MbtK is a lysine N-acyltransferase from Actinomycetes, and the target here may be a single domain of it. The site combines one face of a helix, neighbouring strands and the loops beside them. The starting design is a 64-residue helical minibinder. Every structure and binding effect described here is a computed prediction, and none has been measured.

Target sequence: MTVYTRQDPRLGAFSLRALDPVADAALLHRWVTHPKAVFWQMTDADPAAVTAEYQRIAAHPHHDAYLGLWRGTPTFLAERYDPAHVELVGRYDARPGDVGMHFLCAPTDTPVAGFTQAVITTVLAWLFADPAVRRVVVEPDVRNTAVHALNAAVGFTVVGPVALPGKTALLSTCTRERFRAATGHPEGPAA

Starting binder: SEEERRELFEEFKELLRLFEEIGPTDADKKILAEQLIEGYKNEANDPELIEMMIQYAKEQGFLN

A model of the two together, with the target as the first chain:
Amino acid sequence: MTVYTRQDPRLGAFSLRALDPVADAALLHRWVTHPKAVFWQMTDADPAAVTAEYQRIAAHPHHDAYLGLWRGTPTFLAERYDPAHVELVGRYDARPGDVGMHFLCAPTDTPVAGFTQAVITTVLAWLFADPAVRRVVVEPDVRNTAVHALNAAVGFTVVGPVALPGKTALLSTCTRERFRAATGHPEGPAA
Amino acid sequence: SEEERRELFEEFKELLRLFEEIGPTDADKKILAEQLIEGYKNEANDPELIEMMIQYAKEQGFLN
Repeated sequence: MTVYTRQDPRLGAFSLRALDPVADAALLHRWVTHPKAVFWQMTDADPAAVTAEYQRIAAHPHHDAYLGLWRGTPTFLAERYDPAHVELVGRYDARPGDVGMHFLCAPTDTPVAGFTQAVITTVLAWLFADPAVRRVVVEPDVRNTAVHALNAAVGFTVVGPVALPGKTALLSTCTRERFRAATGHPEGPAA
Repeated sequence: SEEERRELFEEFKELLRLFEEIGPTDADKKILAEQLIEGYKNEANDPELIEMMIQYAKEQGFLN
């Protein structure tokens, strides 16, 4: 069941549905083990490990995963989490209304200009459609060069480094106001 | 404090070192340095530290 839809002005329809760890397992394994997904930290996982991880997330009260579709075709993975309970516990000055986010685009031999920016814009618009969300928090690996420019373009600002398992992350935050200012996204009808 | 300033400056230098190890382009270097310096500016409220960071980033080829 679709939980969110956004019409991108240039690229058209994006949507999200809850991830099905069993039915989506094969595409998840292909995406998270692809060499371009090195910063997702699952490149060595076998198919059973991928299914088990996303089953664990689906059962978790503070972590959820979603499959993203572009024009009806699965093309990205999005996650939301409560940073007061998972991943960033004790690592930063958490505020009420913070939500953590991860996303991963499917690998492609036919890249489309602006696609990844449309995906992150869709994910942020979806998160901010919940009026309880005041600030989105991300923790990208400092070495992930592509994501830093992308984050700046959609309104993230760097808070500082955080040591996490397997990476030094650049903790970054984005308020609803900064997101709208950076992208021109209206306060959404979906809210 | 001067000790806190010194610690933050060492942290900044290590982040630039870590980033440079992956072989980034000059454009990537500029983006990272600008984002880091802006973040430290907002969090530390220490203009002398920020000037030290800018100067170091220029010396290391992250900024012009």

At the outset, the binder's first helix sets Glu11 and Leu15 against target Pro161, Leu18 against Val142 and Thr168, and Phe19 and Ile22 near Thr145. Its second helix reaches the target's His148, Ala149, Val159 and Leu170. Each variant is compared with the baseline, the best design up to that point, and every replacement is in the binder.

E43R ranks better and becomes the baseline. Glu43, on the second helix, rests against target Val159, while arginine only grazes Val159, Gly160 and Pro161. Those faint contacts do not explain the gain. Trading a negative charge for a positive one may help, but no charged partner is evident.

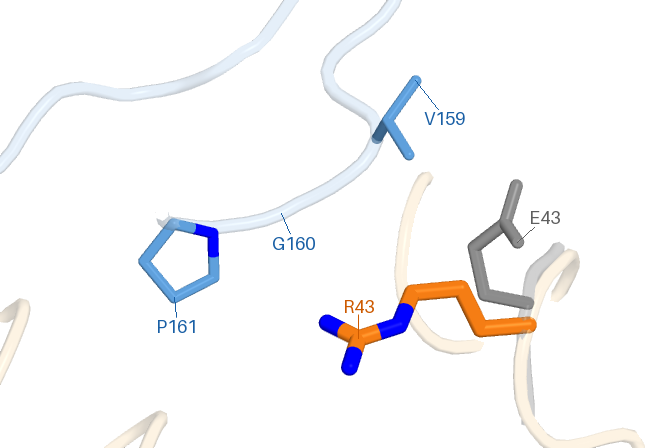
E43R beside target Val159, Gly160 and Pro161, with the old side chain in gray, the new one in orange and the target's residues in blue. In every panel, a dashed line is a polar contact in that particular model; the text counts only contacts that most of the models share.

Q35W + N42K ranks far worse, with no reliable placement on the target. In the baseline, Gln35 of the second helix leans on target Ala152 and hydrogen-bonds to the backbone of His148, whereas Asn42 has no lasting contact. Bulky tryptophan is the likelier cause, though the pair cannot be separated.

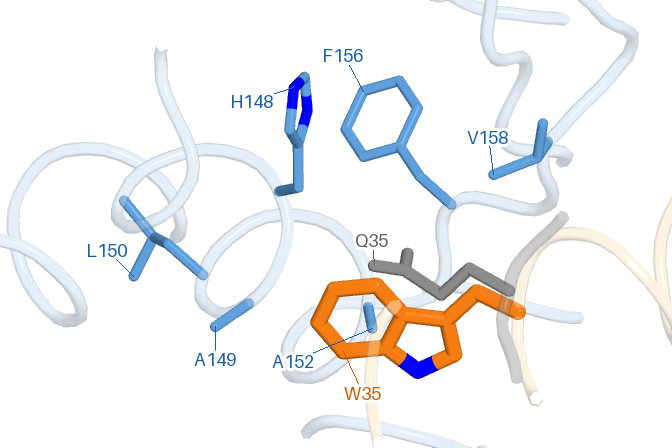
Q35W with target His148, Ala152, Phe156 and Val158.

L32F + G39A comes out ahead in the prediction, and both replacements are kept. On the second helix, Leu32 meets only target His148, but phenylalanine also reaches Val142 and Leu170, a greasy patch that plausibly suits a broad ring. Alanine firms up glycine's faint touch on target Val158 and generally favors a helix.

The surroundings shift too. Binder Leu15 and Leu36 let go of Leu170, and Phe19 leaves Val142, while Ile22 picks up target Phe39 and Pro24 picks up Thr145. The credit belongs to the two replacements together.

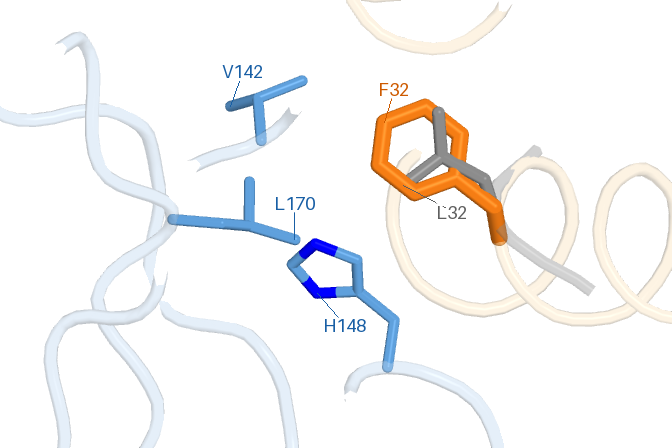
L32F with target Val142, His148 and Leu170.

L18K + I31L falls far behind, and the model cannot settle on a bound arrangement. Baseline Leu18 lies against target Thr168, and Ile31 against Ala149. Lysine brings a charge to a nonpolar contact, while leucine moves the branch point of a side chain facing the target helix. Either could spoil the fit.

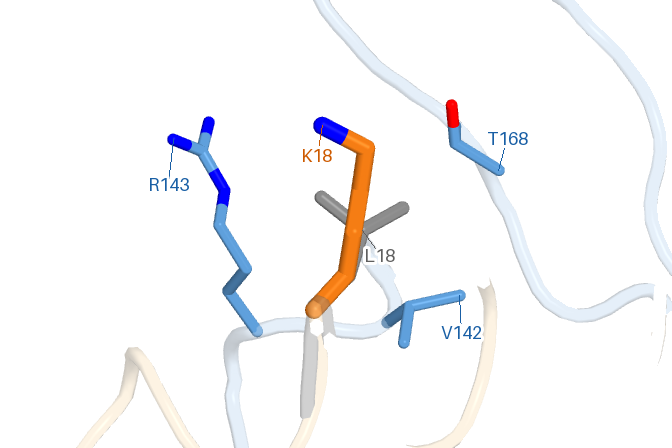
L18K, laid onto the earlier design's pose, with target Val142, Arg143 and Thr168.

A39Y ranks about the same, so alanine stays. Tyrosine extends the contact from target Val158 along the strand to Val159, Gly160 and Pro161, and binder Leu36 regains Leu170. There is evidently room for a ring here, but covering more of this strand brings no predicted advantage.

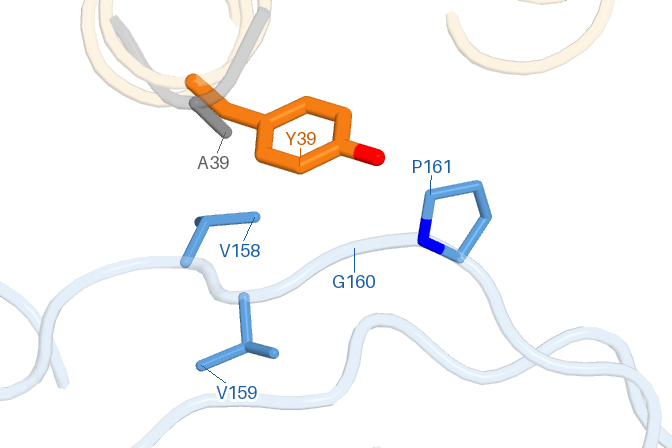
A39Y with target Val158, Val159, Gly160 and Pro161.

E11K + F32Y ranks far worse and yields no trustworthy complex. The first replacement reverses the charge of a residue resting on target Pro161. The second adds a hydroxyl to the ring lodged among Val142, His148 and Leu170. Burying a hydroxyl without a partner is usually costly, but the charge reversal could just as well be responsible.

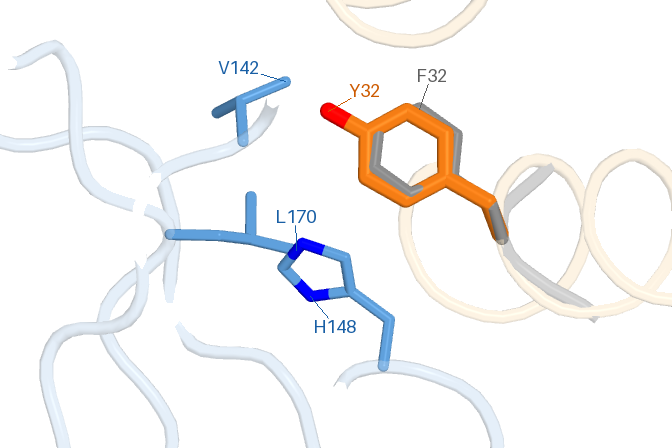
F32Y, laid onto the earlier design's pose, with target Val142, His148 and Leu170.

E11Q by itself comes out far behind, its position on the target uncertain. Glutamine is close to glutamate in size and shape, so the contact with target Pro161 hardly accounts for this. Since both lysine and glutamine remove the negative charge, that charge may matter, perhaps through longer-range attraction or within the binder's own helix.

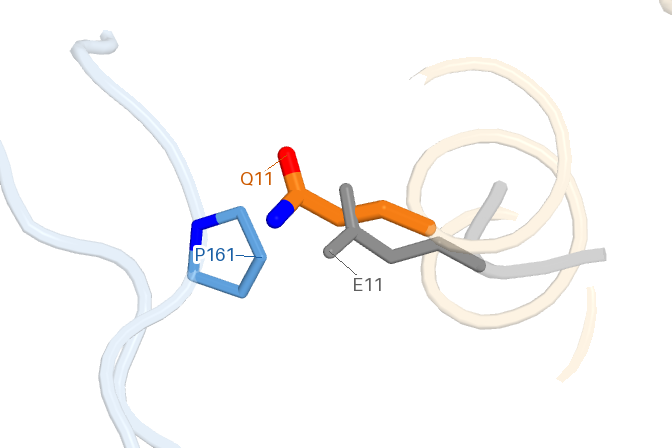
E11Q with target Pro161.

With D28Q + Q35W, the design ranks far worse and has no dependable binding mode. Asp28, early in the second helix, only brushes target Thr145, Ala146 and Ala149. In this baseline, Gln35 nestles against Ala152 and Val158 and hydrogen-bonds to the backbone of Phe156. Tryptophan has now appeared in two large setbacks, which casts suspicion on it without isolating it.

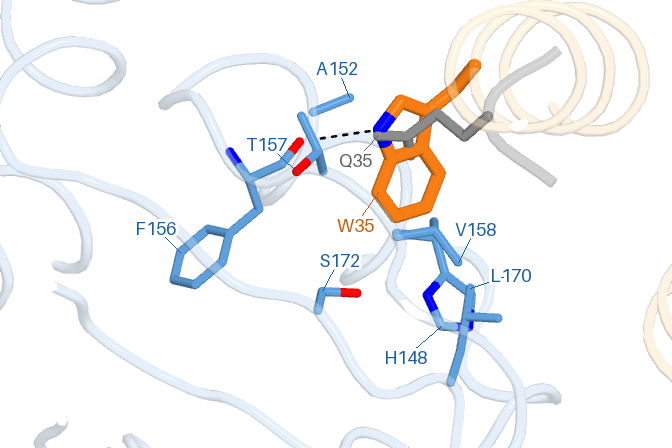
Q35W with target His148, Ala152, Phe156 and Val158.

L18I + P24L lands far behind in the prediction, which cannot place it with any certainty. Leu18 contacts target Thr168, and Pro24, in the loop between the two helices, contacts Thr145. Isoleucine branches closer to the backbone and is less comfortable in a helix, and losing proline may loosen the loop. Both new residues are hydrophobic, so that property alone seems insufficient.

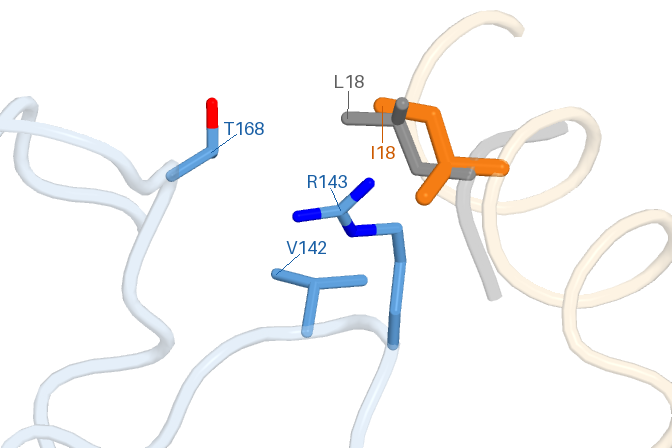
L18I, laid onto the earlier design's pose, with target Val142, Arg143 and Thr168.

Y40L ranks far worse, leaving the docking unresolved. Tyr40, on the second helix, merely skims target Pro161, too little to explain so large a drop. Its ring may instead support the binder's own fold, a reminder that a residue with little target contact is not necessarily free to change.

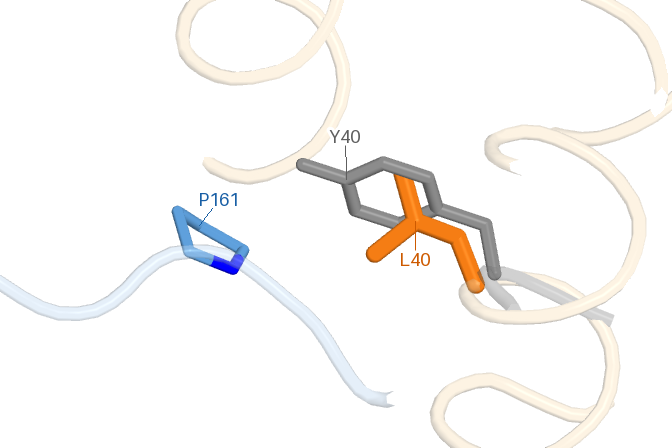
Y40L, laid onto the earlier design's pose, with target Pro161.

Q35H comes out far behind, with no convincing fit to the site. Here the change at position 35 stands alone. Histidine can form hydrogen bonds, but its rigid ring probably cannot reproduce the way glutamine lies against target Ala152 and Val158 while reaching the backbone of Phe156.

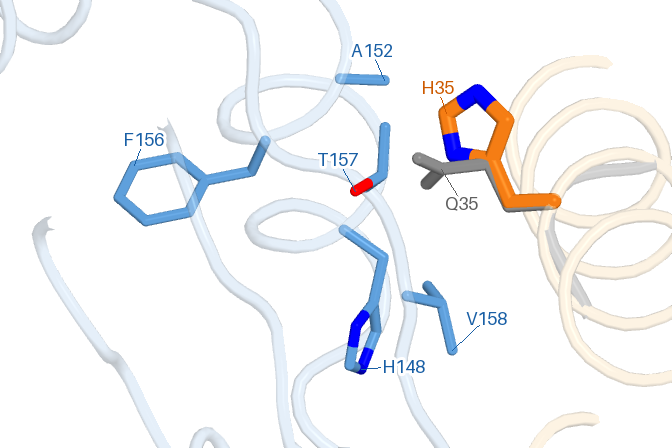
Q35H, laid onto the earlier design's pose, with target Ala152, Phe156 and Val158.

F19Y + Q35R also ranks far worse, and no credible complex emerges. Phe19, on the first helix, sits against target Thr145 and His148, where an added hydroxyl may be unwelcome. Arginine is longer than Gln35 and charged. Its share of the loss is unknown, but the results with tryptophan, histidine and arginine all fit the idea of a niche with strict geometry.

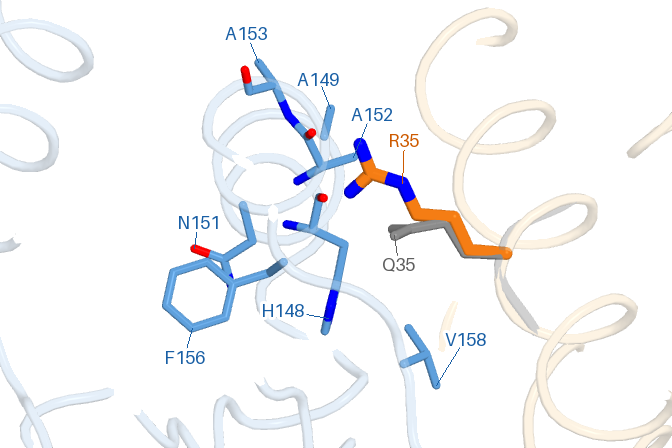
Q35R, laid onto the earlier design's pose, with target His148, Ala152, Phe156 and Val158.

E21Q drops far behind the baseline, and its placement becomes unreliable. Glu21, near the end of the first helix, forms a salt bridge with target Arg143, which neutral glutamine cannot do. The inference is that this particular baseline leans on that charge pair.

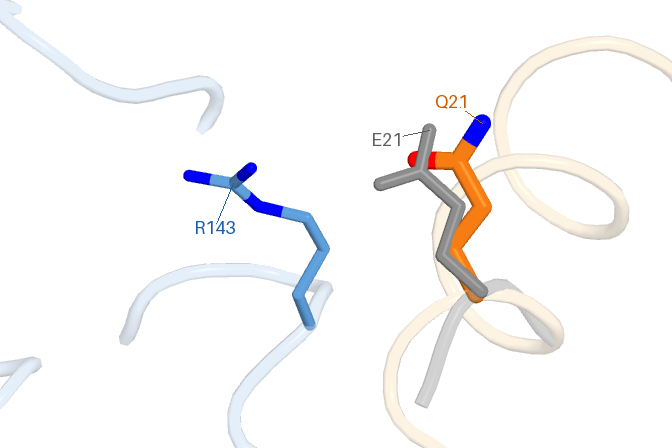
E21Q, laid onto the earlier design's pose, with target Arg143.

I22G ranks better and is carried forward. Isoleucine at the end of the first helix presses on target Phe39 and Arg143, whereas glycine just brushes Arg143 and Thr145. The design thus improves while giving up contact. Removing the side chain may relieve crowding, or glycine's flexibility may ease the turn into the loop.

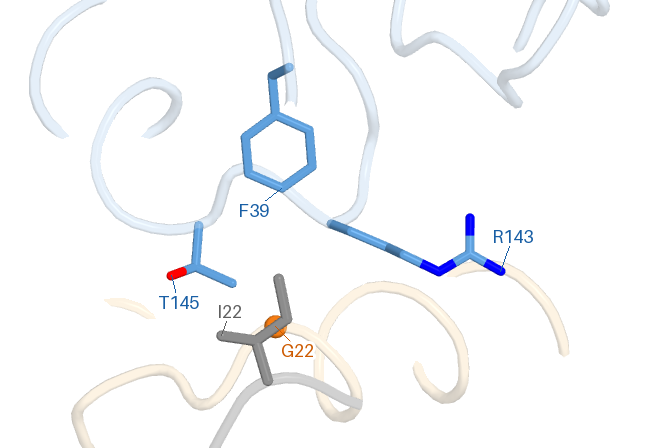
I22G with target Phe39, Arg143 and Thr145.

D28Q + A39Y comes out roughly level, and neither replacement is kept. Where Asp28 is only loosely in touch, glutamine rests on target Thr145 and hydrogen-bonds to it. Tyrosine again stretches from Val158 to Pro161, and the extra contacts again earn nothing. The tolerance of Gln28 here further points to tryptophan as the trouble in D28Q + Q35W, although the baseline has since changed.

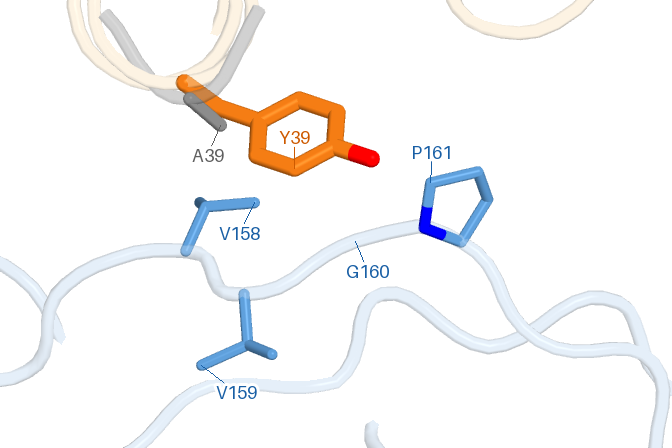
A39Y with target Val158, Val159, Gly160 and Pro161.

E21Q, made on the baseline that carries Gly22, ranks about the same and is not adopted. Glu21 now only grazes target Arg143, and glutamine does likewise. With the salt bridge already gone, there is presumably little to lose. The same replacement can be very costly in one design and neutral in another that differs by a single neighbouring residue.

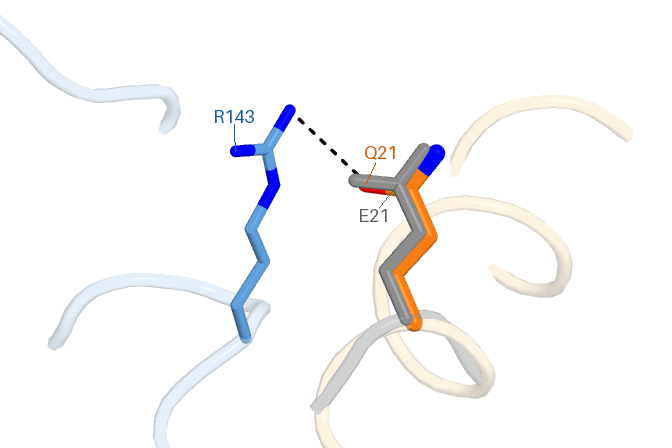
E21Q with target Arg143.

L15I + G22D ranks worse, so the baseline stands. On the first helix, isoleucine keeps leucine's contact with target Pro161 and adds Val142, but binder Leu18 loses Val142. Elsewhere, Ala39 gains target Val159. Aspartate at 22 forms no salt bridge with Arg143, only a glancing contact, and loses glycine's touch on Thr145. The loss could come from the reshuffled packing or from restoring a side chain at 22.

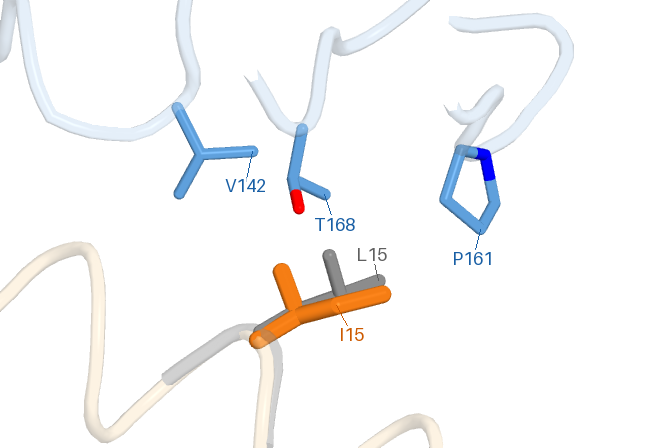
L15I with target Val142, Pro161 and Thr168.

The best design overall carries L32F + G39A + I22G + E43R. It ranks far better than the starting binder, and its interface is predicted with confidence.

Final binder: SEEERRELFEEFKELLRLFEEGGPTDADKKIFAEQLIEAYKNRANDPELIEMMIQYAKEQGFLN

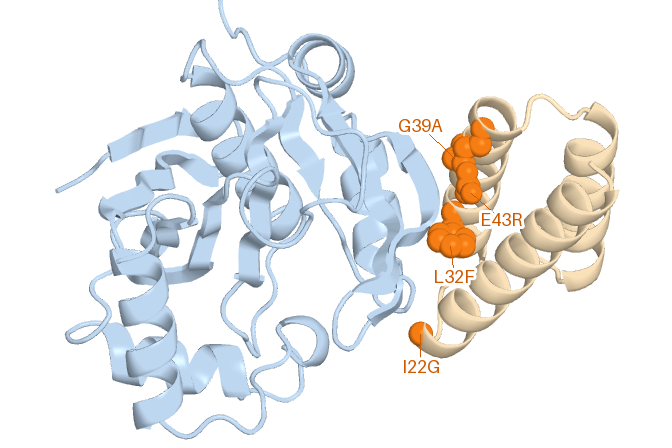
The whole final complex, with the target in pale blue, the binder in pale orange and the side chains that differ from the start as orange spheres.

For this target, the predictions favor a largely nonpolar binding face with a precisely placed polar residue. Binder Phe32 covers target Val142, His148 and Leu170. Around it, Leu15 meets Pro161, Leu18 meets Val142 and Thr168, Phe19 meets Thr145 and His148, Pro24 meets Thr145, and Ile31 meets Ala149. The polar residue is Gln35, lying against Ala152 and Val158 and hydrogen-bonded to the Phe156 backbone. Alanine is enough at 39, opposite Val158. The predictions also prefer glycine at 22, glutamate at 11, tyrosine at 40 and arginine at 43, for reasons the contacts leave unclear.

They argue against rings or long charged side chains at 35, neutralizing Glu11, shrinking Tyr40 to leucine, and removing the charge at 21 while it pairs with target Arg143. Adding hydroxyls to the two phenylalanines or altering positions 15, 18, 24 and 31 also looks risky, though those changes appear only in pairs. Extra contact is not a goal in itself: a larger side chain at 39 gains nothing in the prediction, while a smaller one at 22 comes out ahead.